Q: The target is a PilZ domain-containing protein from Desulfobacterales; many PilZ domains bind the bacterial messenger cyclic di-GMP. The sequence used here may be only one domain of the full protein.
Target sequence: MEKNKRRFTRIPFKVGARIDIKDQSYTVNEIFNLSIGGCLLPVSEKLKTGIKCLVRITLSEINDNIGVWVEGEVVRSENNLTAVKFTKIDPDSLFHLQNIIRYNAPDSIAIEEEIESHPGII
The binder is a 66-residue minibinder.
Starting binder sequence: PRSLRAMVEVLSEREAEALSRRNPRFAEYYRVYRERGGGEGARLWVSIPEAQRVIRDTEAELARLQ

Computed backbone of the complex, before any changes:
């Protein structure tokens, strides 16, 4: 059997993104392990586990309608990395998130099955 | 496939009203969409299954009239 430690397809995605927690914002220029269910953000500030956050991925500076807005929860923050699980999403954002994964993953057939069976919340 | 916003842009008012009666989360999305003119400042935060249902119902509504 192939290695099974990548149950959700995870991609690096070189994009401007922001994580908002209450009145604080942290901007990053790359997202690690972006999946339908979460992401890993290179945020140097240590964030409290369990805190609610908003992750915004900017996909176009020209068309403000193109982007991902997803509500999440910090599940780990250490070593200048913050892991976020996704909990709620704007419907238009879900379409864009699925497309990001679909078009940047190495196995498009497995991604289509993953999207259909795992709608993004872990 | 089109984004939800792109699909809503081509729905007629009658189609959007019909869908709103069947899907309360679509109704909320459509109201916010119109108030903001499609701007990013207004987002509807729903669970993933609810978001998927809004998308699927909108696709089905468009398909009925093609």
């Amino acid at each position: 059997m192939e290695k099974n430690k990548r149950r959700f397809t995870r991609i690096p995605f070189k994009v401007g993104a922001r994580i908002d927690i209450k009145d604080q914002s942290y901007t990053v220029n790359e997202i690690f392990n972006l999946s339908i269910g979460g992401c890993l953000l290179p945020v140097s500030e240590k964030l409290k586990t369990g805190i609610k956050c908003l992750v915004r991925i900017t996909l176009s500076e020209i068309n403000d309608n193109i982007g991902v807005w997803v509500e999440g929860e910090v599940v780990r923050s250490e070593n200048n990395l913050t892991a976020v699980k996704f909990t709620k999403i704007d419907p238009d954002s879900l379409f864009h998130l699925q497309n990001i994964i679909r078009y940047n993953a190495p196995d498009s057939i497995a991604i289509e099955e993953e999207i259909e069976s795992h709608p993004g919340i872990i | 496939p089109r984004s939800l916003r792109a699909m809503v842009e081509v729905l007629s008012e009658r189609e959007a009203e019909a869908l709103s009666r069947r899907n309360p989360r679509f109704a909320e999305y459509y109201r916010v969409y119109r108030e903001r003119g499609g701007g990013e400042g207004a987002r509807l935060w729903v669970s993933i299954p609810e978001a998927q249902r809004v998308i699927r119902d909108t696709e089905a509504e468009l398909a009925r009239l093609q």
Which part of the target does it sit on?

A: Mostly a patch formed by two strands and the helix that follows. The strands supply the target's Trp69, Val70, Glu71, Lys88 and Ile89; a loop adds Asp90, and the helix adds Pro91, Asp92, Leu94 and Phe95. The surface is therefore largely hydrophobic, with acidic residues among the greasy ones. The starting binder covers it with a loop around its residues 43 to 46 and with helices on either side. Everything said here about structure or binding comes from computed predictions, not from measurement.

Q: Round one is Val46 to Ile, in the binder's central loop. What happens?

A: Predicted affinity rises, and the replacement is carried forward. Val46 pairs backbone to backbone with the target's Ile89. Ile46 keeps that pairing, and its side chain also rests against the target's Pro91. The likely reason is size: a slightly larger greasy side chain covers more of a greasy neighbour.

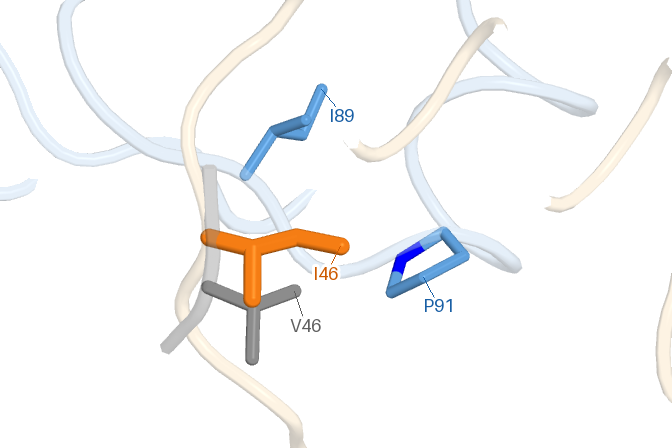
Binder Val46 to Ile, old side chain gray and new one orange, with target Ile89 and Pro91 in blue. Here and below, any dashes link polar atoms that lie close in one sampled model; only those that persist from model to model count as bonds in the text.

Q: Round two is next door, Trp45 to Met. How does it fare?

A: It outperforms the current lead in silico and replaces it. Trp45 lies across the target's Leu54, Trp69, Val70, Glu71, Lys88 and Ile89. Met45 gives up Leu54 and Trp69, keeps the other four and adds Asp90. Both side chains are hydrophobic, and the contacts alone don't explain the gain.

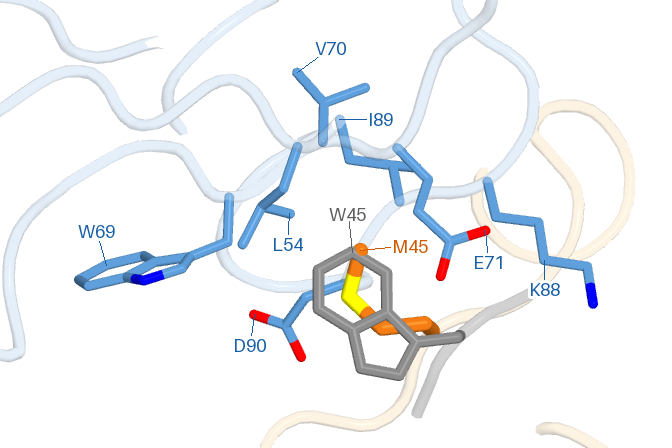
Binder Trp45 to Met, with target Leu54, Trp69, Val70, Glu71, Lys88, Ile89 and Asp90.

Q: Round three goes to the first helix: Arg5 to Thr.

A: Predicted affinity is about level, so the current lead stays. Arg5 forms a salt bridge with the target's Asp92. Thr5 has no charge to offer, but it hydrogen-bonds to the same Asp92. That substitute contact may be why so little changes.

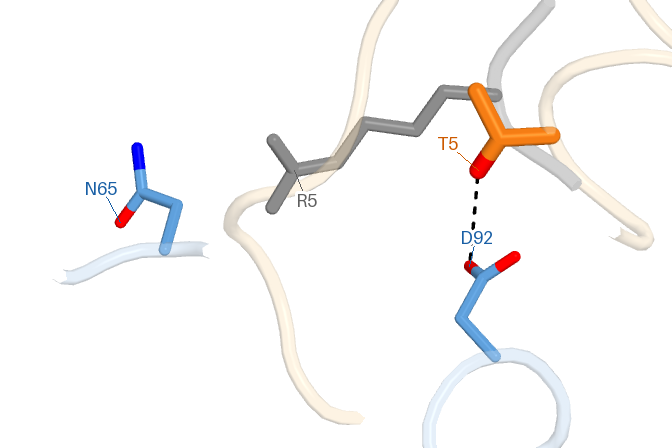
Binder Arg5 to Thr, with target Asn65 and Asp92.

Q: Round four is Gly41 to Ser, in the loop leading to the strands. Does a small polar group matter there?

A: Not noticeably: predicted binding is neither stronger nor weaker, and the replacement is not kept. Gly41 makes only slight contact with the target's Asn65, while Ser41 hydrogen-bonds to Asp92. The extra bond brings no predicted benefit, perhaps because this polar spot is already well served.

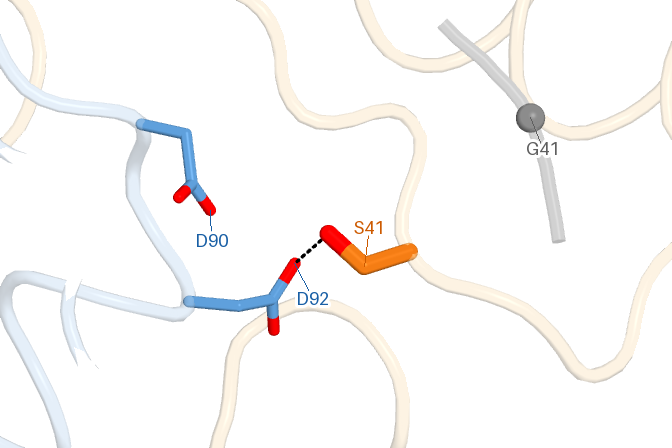
Binder Gly41 to Ser, the old binder laid onto the new pose, with target Asp90 and Asp92.

Q: Round five is Tyr29 to His, on the binder's third helix.

A: The variant is predicted to bind far more weakly, and the current lead stands. Tyr29 lies against the target's Pro91 and Asp92 and hydrogen-bonds to Asp92. His29 loses the bond and keeps only a glancing touch on Pro91. The smaller, more polar ring probably cannot do both of tyrosine's jobs.

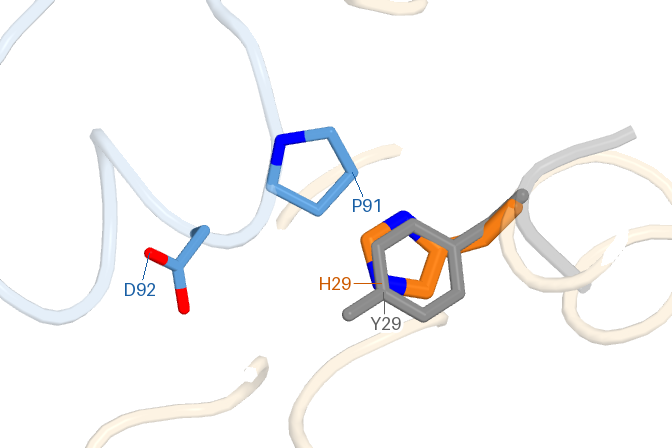
Binder Tyr29 to His, with target Pro91 and Asp92.

Q: Round six returns to the central loop with Ile46 to Asn.

A: Predicted affinity falls sharply, and the replacement is dropped. Ile46 combines its backbone pairing to the target's Ile89 with a greasy contact on Pro91. With Asn46, the prediction no longer settles on a dependable placement of the binder, so its contacts can't be read. A plausible cause is polarity: asparagine is a poor match for a hydrophobic spot.

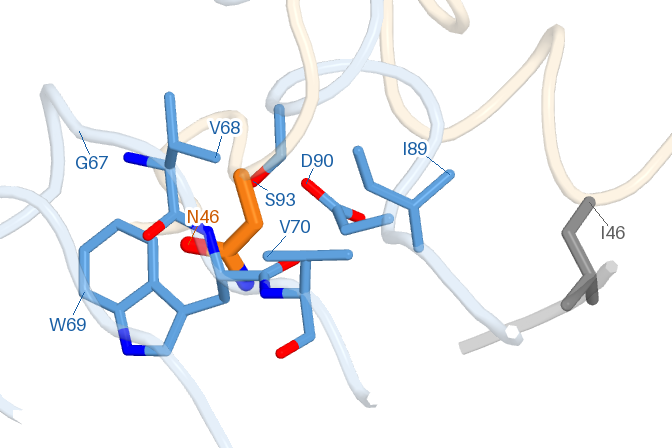
Binder Ile46 to Asn, the variant laid onto the earlier design's pose, with target Gly67, Val68, Trp69, Val70, Ile89, Asp90 and Ser93.

Q: Round seven is Arg43 to Ala, which removes a long, charged side chain beside the target's Trp69 and Asp90.

A: The variant performs on a par with the current lead, which stays in place. Arg43 lies against both of those target residues. Ala43 reaches Asp90 only through a backbone hydrogen bond, while the binder's Ala42 now touches Trp69 and Asp90, and Met45 touches Trp69. These neighbours may make up for the missing side chain.

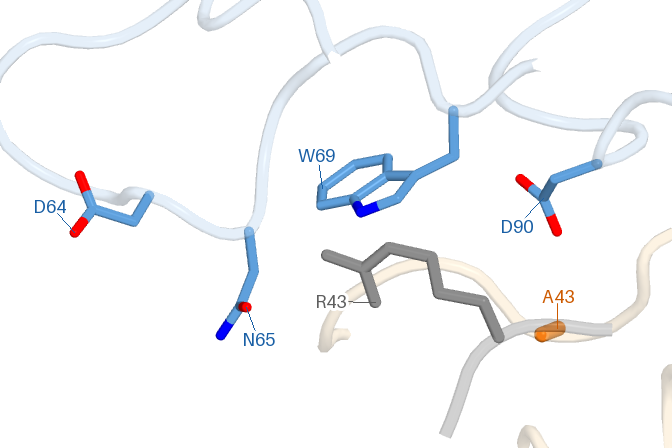
Binder Arg43 to Ala, with target Asp64, Asn65, Trp69 and Asp90.

Q: Round eight pairs two replacements: Arg2 to Met near the start of the chain, and Glu40 to Pro in a loop.

A: Together they leave predicted affinity about unchanged, and neither is carried forward. Residue 2 only grazes the target's Phe95, as arginine or as methionine. Residue 40 sits against the target's Asn65 either way. With the contacts so similar, a flat result is unsurprising, though the pair can't show what each does alone.

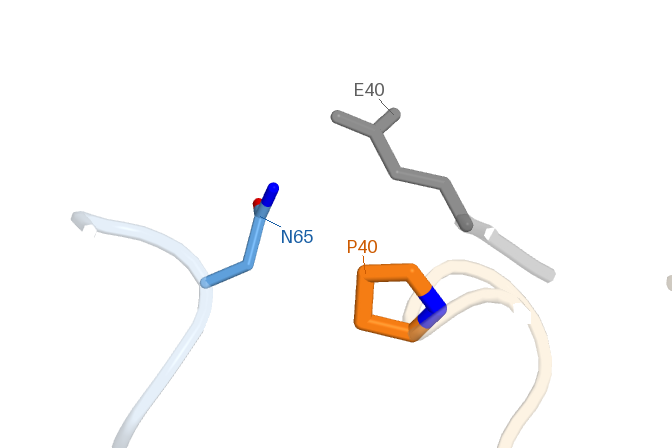
Binder Glu40 to Pro, the old binder laid onto the new pose, with target Asn65.

Q: Round nine is Ile46 to Leu: same size, different branching.

A: The two are predicted to bind about equally well, so Ile46 remains. Leu46 keeps the backbone pairing with the target's Ile89 and the contact with Pro91. Leucine is as greasy as isoleucine, which probably explains the tie.

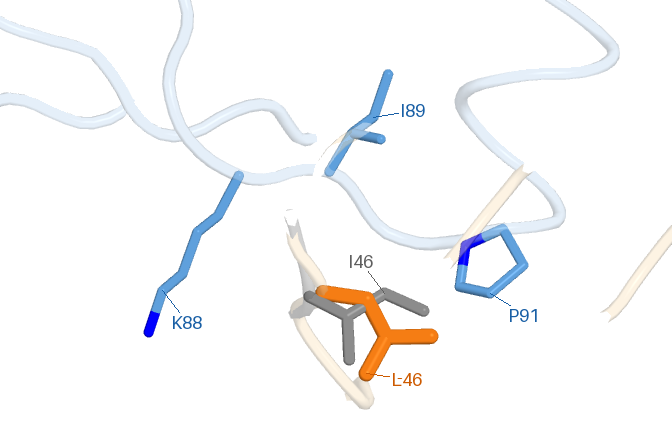
Binder Ile46 to Leu, with target Lys88, Ile89 and Pro91.

Q: Round ten is Ala51 to Tyr, on the fourth helix, where it faces the target's Pro91 and Leu94.

A: It underperforms badly in silico and is rejected. On paper Tyr51 does more than Ala51: it still touches Pro91 and Leu94, and it adds a hydrogen bond to the backbone of Pro91. However, the binder's Ile55 loses Leu94. The contact list doesn't account for so large a drop; bulk in a space that suits alanine is one possible reason.

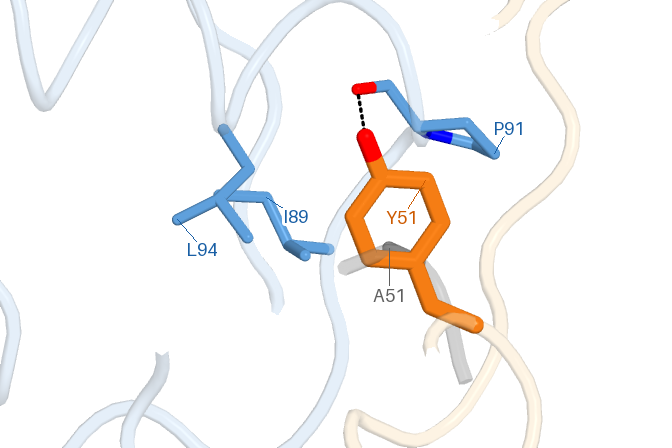
Binder Ala51 to Tyr, with target Ile89, Pro91 and Leu94.

Q: Round eleven is Arg2 to Leu, another greasy option near the target's Phe95.

A: Predicted binding holds steady, and the current lead is kept. Leu2 grazes Phe95 just as lightly as Arg2 does. A side chain with so little contact probably has little influence, whatever its chemistry.

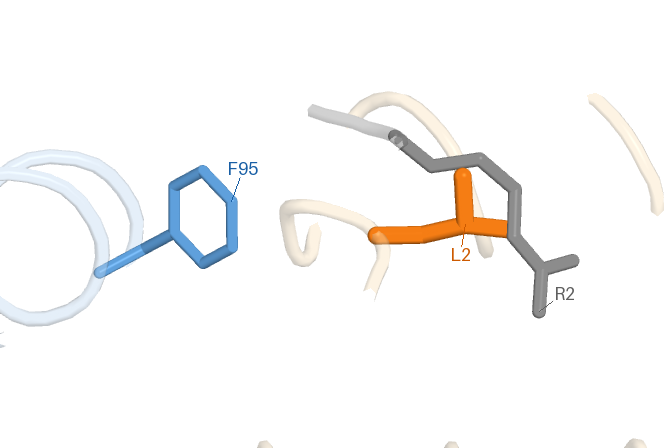
Binder Arg2 to Leu, with target Phe95.

Q: Round twelve is Glu40 to Gln, which removes a negative charge but keeps the size.

A: It neither outperforms nor underperforms the current lead, which stays. Gln40 lies against the target's Asn65 as Glu40 does. Asn65 is uncharged, so losing the charge at this position probably matters little.

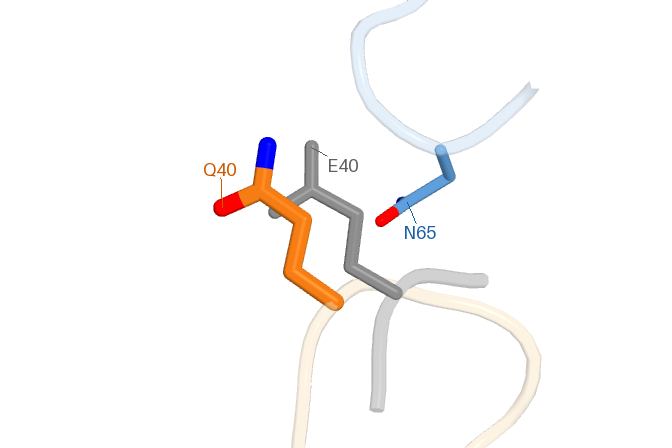
Binder Glu40 to Gln, with target Asn65.

Q: Round thirteen is Leu44 to Trp, between Arg43 and Met45 in the central loop.

A: The variant is predicted to bind more weakly, so Leu44 stays. Leu44 makes a backbone hydrogen bond to the target's Asp90. Trp44 loses that bond and leans on Pro91 instead, while the binder's Tyr29 loses its own contact with Pro91. The much larger side chain may be disturbing an arrangement that already works.

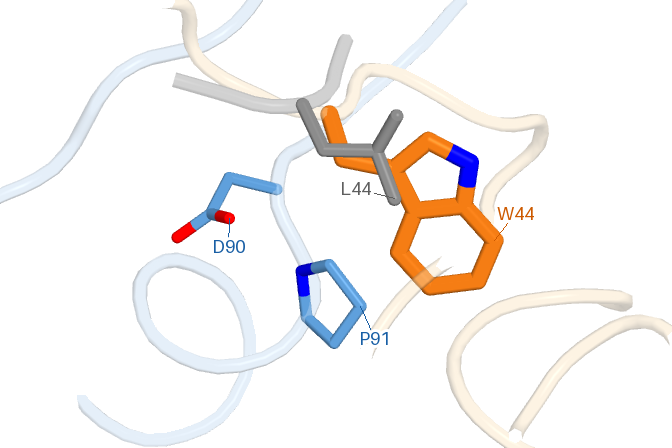
Binder Leu44 to Trp, with target Asp90 and Pro91.

Q: Round fourteen combines Arg2 to Asn with Ile55 to Val, the latter on the fourth helix.

A: Predicted affinity hardly moves, and the pair is not adopted. Asn2 still only grazes the target's Phe95. Ile55 touches Leu94 and Phe95, whereas the smaller Val55 just brushes Leu94. Arg43 gains polar contacts with Asn65 and Asp90, which may offset that loss.

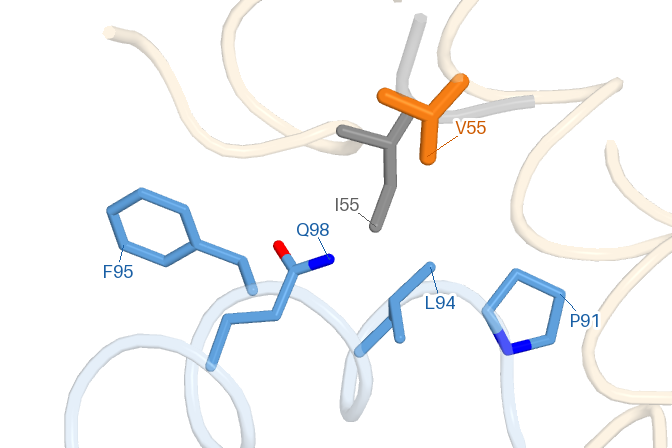
Binder Ile55 to Val, with target Pro91, Leu94, Phe95 and Gln98.

Q: Round fifteen is also a pair on the fourth helix: Ile48 to Val and Val54 to Leu.

A: This double variant matches the current lead in silico and doesn't displace it. Val48 keeps the target's Ile89 but loses Phe86, as might be expected of a shorter side chain. Residue 54 stays at the margin of Pro91 in both forms. Because the two were changed together, small opposing effects could be hidden.

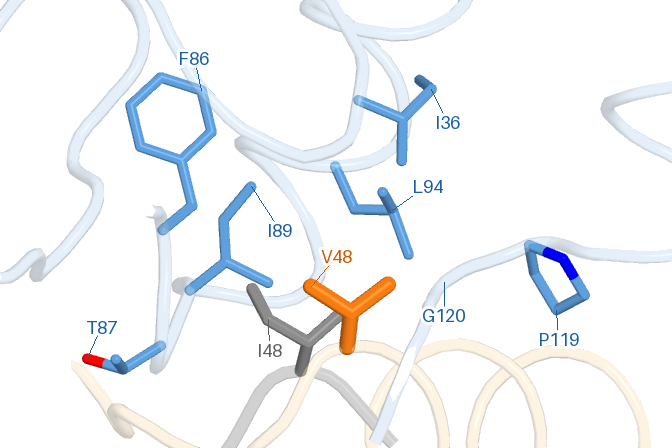
Binder Ile48 to Val, with target Ile36, Phe86, Thr87, Ile89, Leu94, Pro119 and Gly120.

Q: Round sixteen is Met45 to Tyr, which puts an aromatic ring back at position 45.

A: Predicted binding is about as strong as before, so Met45 stays. Tyr45 regains the target's Leu54 and Trp69, gives up Val70 and Asp90, and keeps Glu71, Lys88 and Ile89. One broad set of contacts is traded for another, which fits a level result.

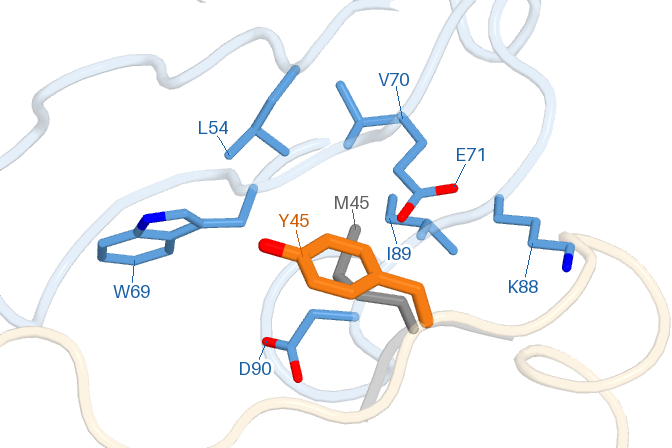
Binder Met45 to Tyr, with target Leu54, Trp69, Val70, Glu71, Lys88, Ile89 and Asp90.

Q: Round seventeen is Met45 to Glu, together with Asp57 to Glu on the fourth helix.

A: Predicted affinity falls, and the current lead stands. Of Met45's five contacts, Glu45 retains only the target's Ile89. Residue 57 has no steady contact before or after, so position 45 is the likelier source, though the pair can't prove it. A negative charge near the target's Glu71 and Asp90 is probably unwelcome.

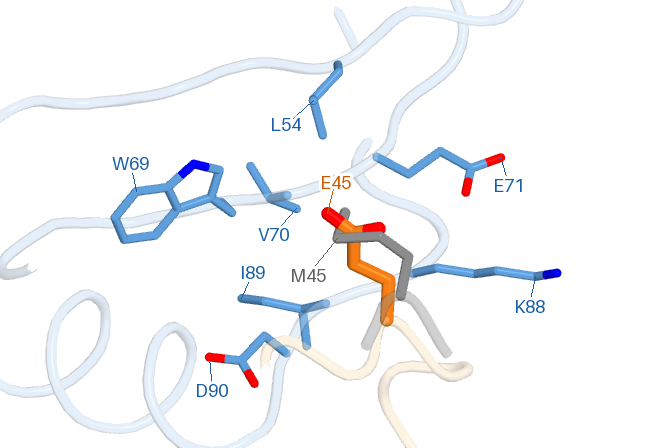
Binder Met45 to Glu, with target Leu54, Trp69, Val70, Glu71, Lys88, Ile89 and Asp90.

Q: Round eighteen is Met45 to Trp with Ile55 to Val.

A: The pair is predicted to bind more tightly, and it becomes the current lead. Trp45 regains the target's Leu54 and Trp69 while keeping Val70, Glu71, Lys88 and Ile89. Val55 keeps Phe95 but loses Leu94, and the binder's Val54 now meets Pro91. The broad aromatic surface may help, but no round separates the two replacements. Met45 also beat Trp45 earlier, when residue 55 was Ile, so the benefit may depend on the combination.

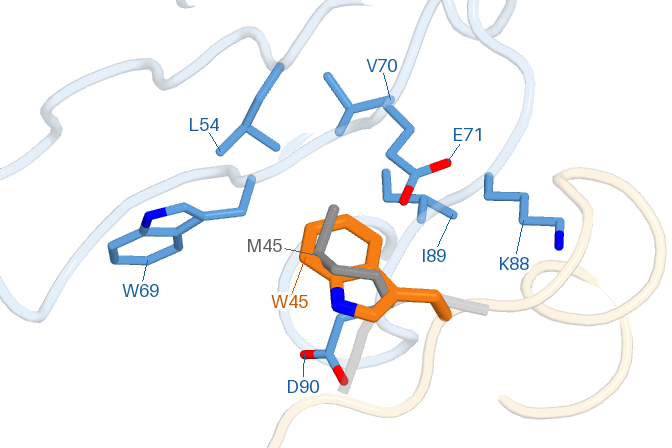
Binder Met45 to Trp, with target Leu54, Trp69, Val70, Glu71, Lys88, Ile89 and Asp90.

Q: Which design is best overall, and how does it differ from the start?

A: The design from round eighteen, whose predicted affinity is far above that of the start. It differs at two positions, Ile46 in place of Val and Val55 in place of Ile; position 45 is back to its original Trp.
Final binder sequence: PRSLRAMVEVLSEREAEALSRRNPRFAEYYRVYRERGGGEGARLWISIPEAQRVVRDTEAELARLQ

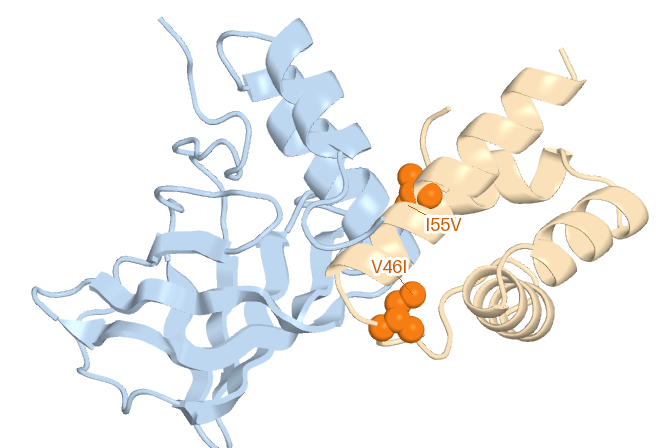
The whole final complex, target pale blue and binder pale orange, with side chains that differ from the start as orange spheres.

Q: What, then, does this target want from a binder?

A: The predictions favor a greasy central loop. Position 46 needs a hydrophobic side chain: Ile improves on Val, Leu equals Ile, and Asn fails badly. Position 45 favors a large, mostly hydrophobic one. Met, Tyr and Trp all serve, with their order unsettled, while Glu looks harmful, though it was tested only alongside another change. At 44, Leu is favored over Trp.

On the helices, Tyr29 is worth keeping for its combined contact with the target's Pro91 and Asp92, since His loses much of it. Position 51 favors small Ala over bulky Tyr. Val is tolerated at 55, but its own contribution is unproven.

Positions 2, 5, 40, 41 and 43 look forgiving, even where a salt bridge or charge is lost, so they offer room for other needs. The changes at 48 and 54 were also neutral, but only as a pair. In short, the predictions favor protecting the hydrophobic loop and Tyr29, and avoiding polar groups at 46, charge at 45 and extra bulk at 44 or 51.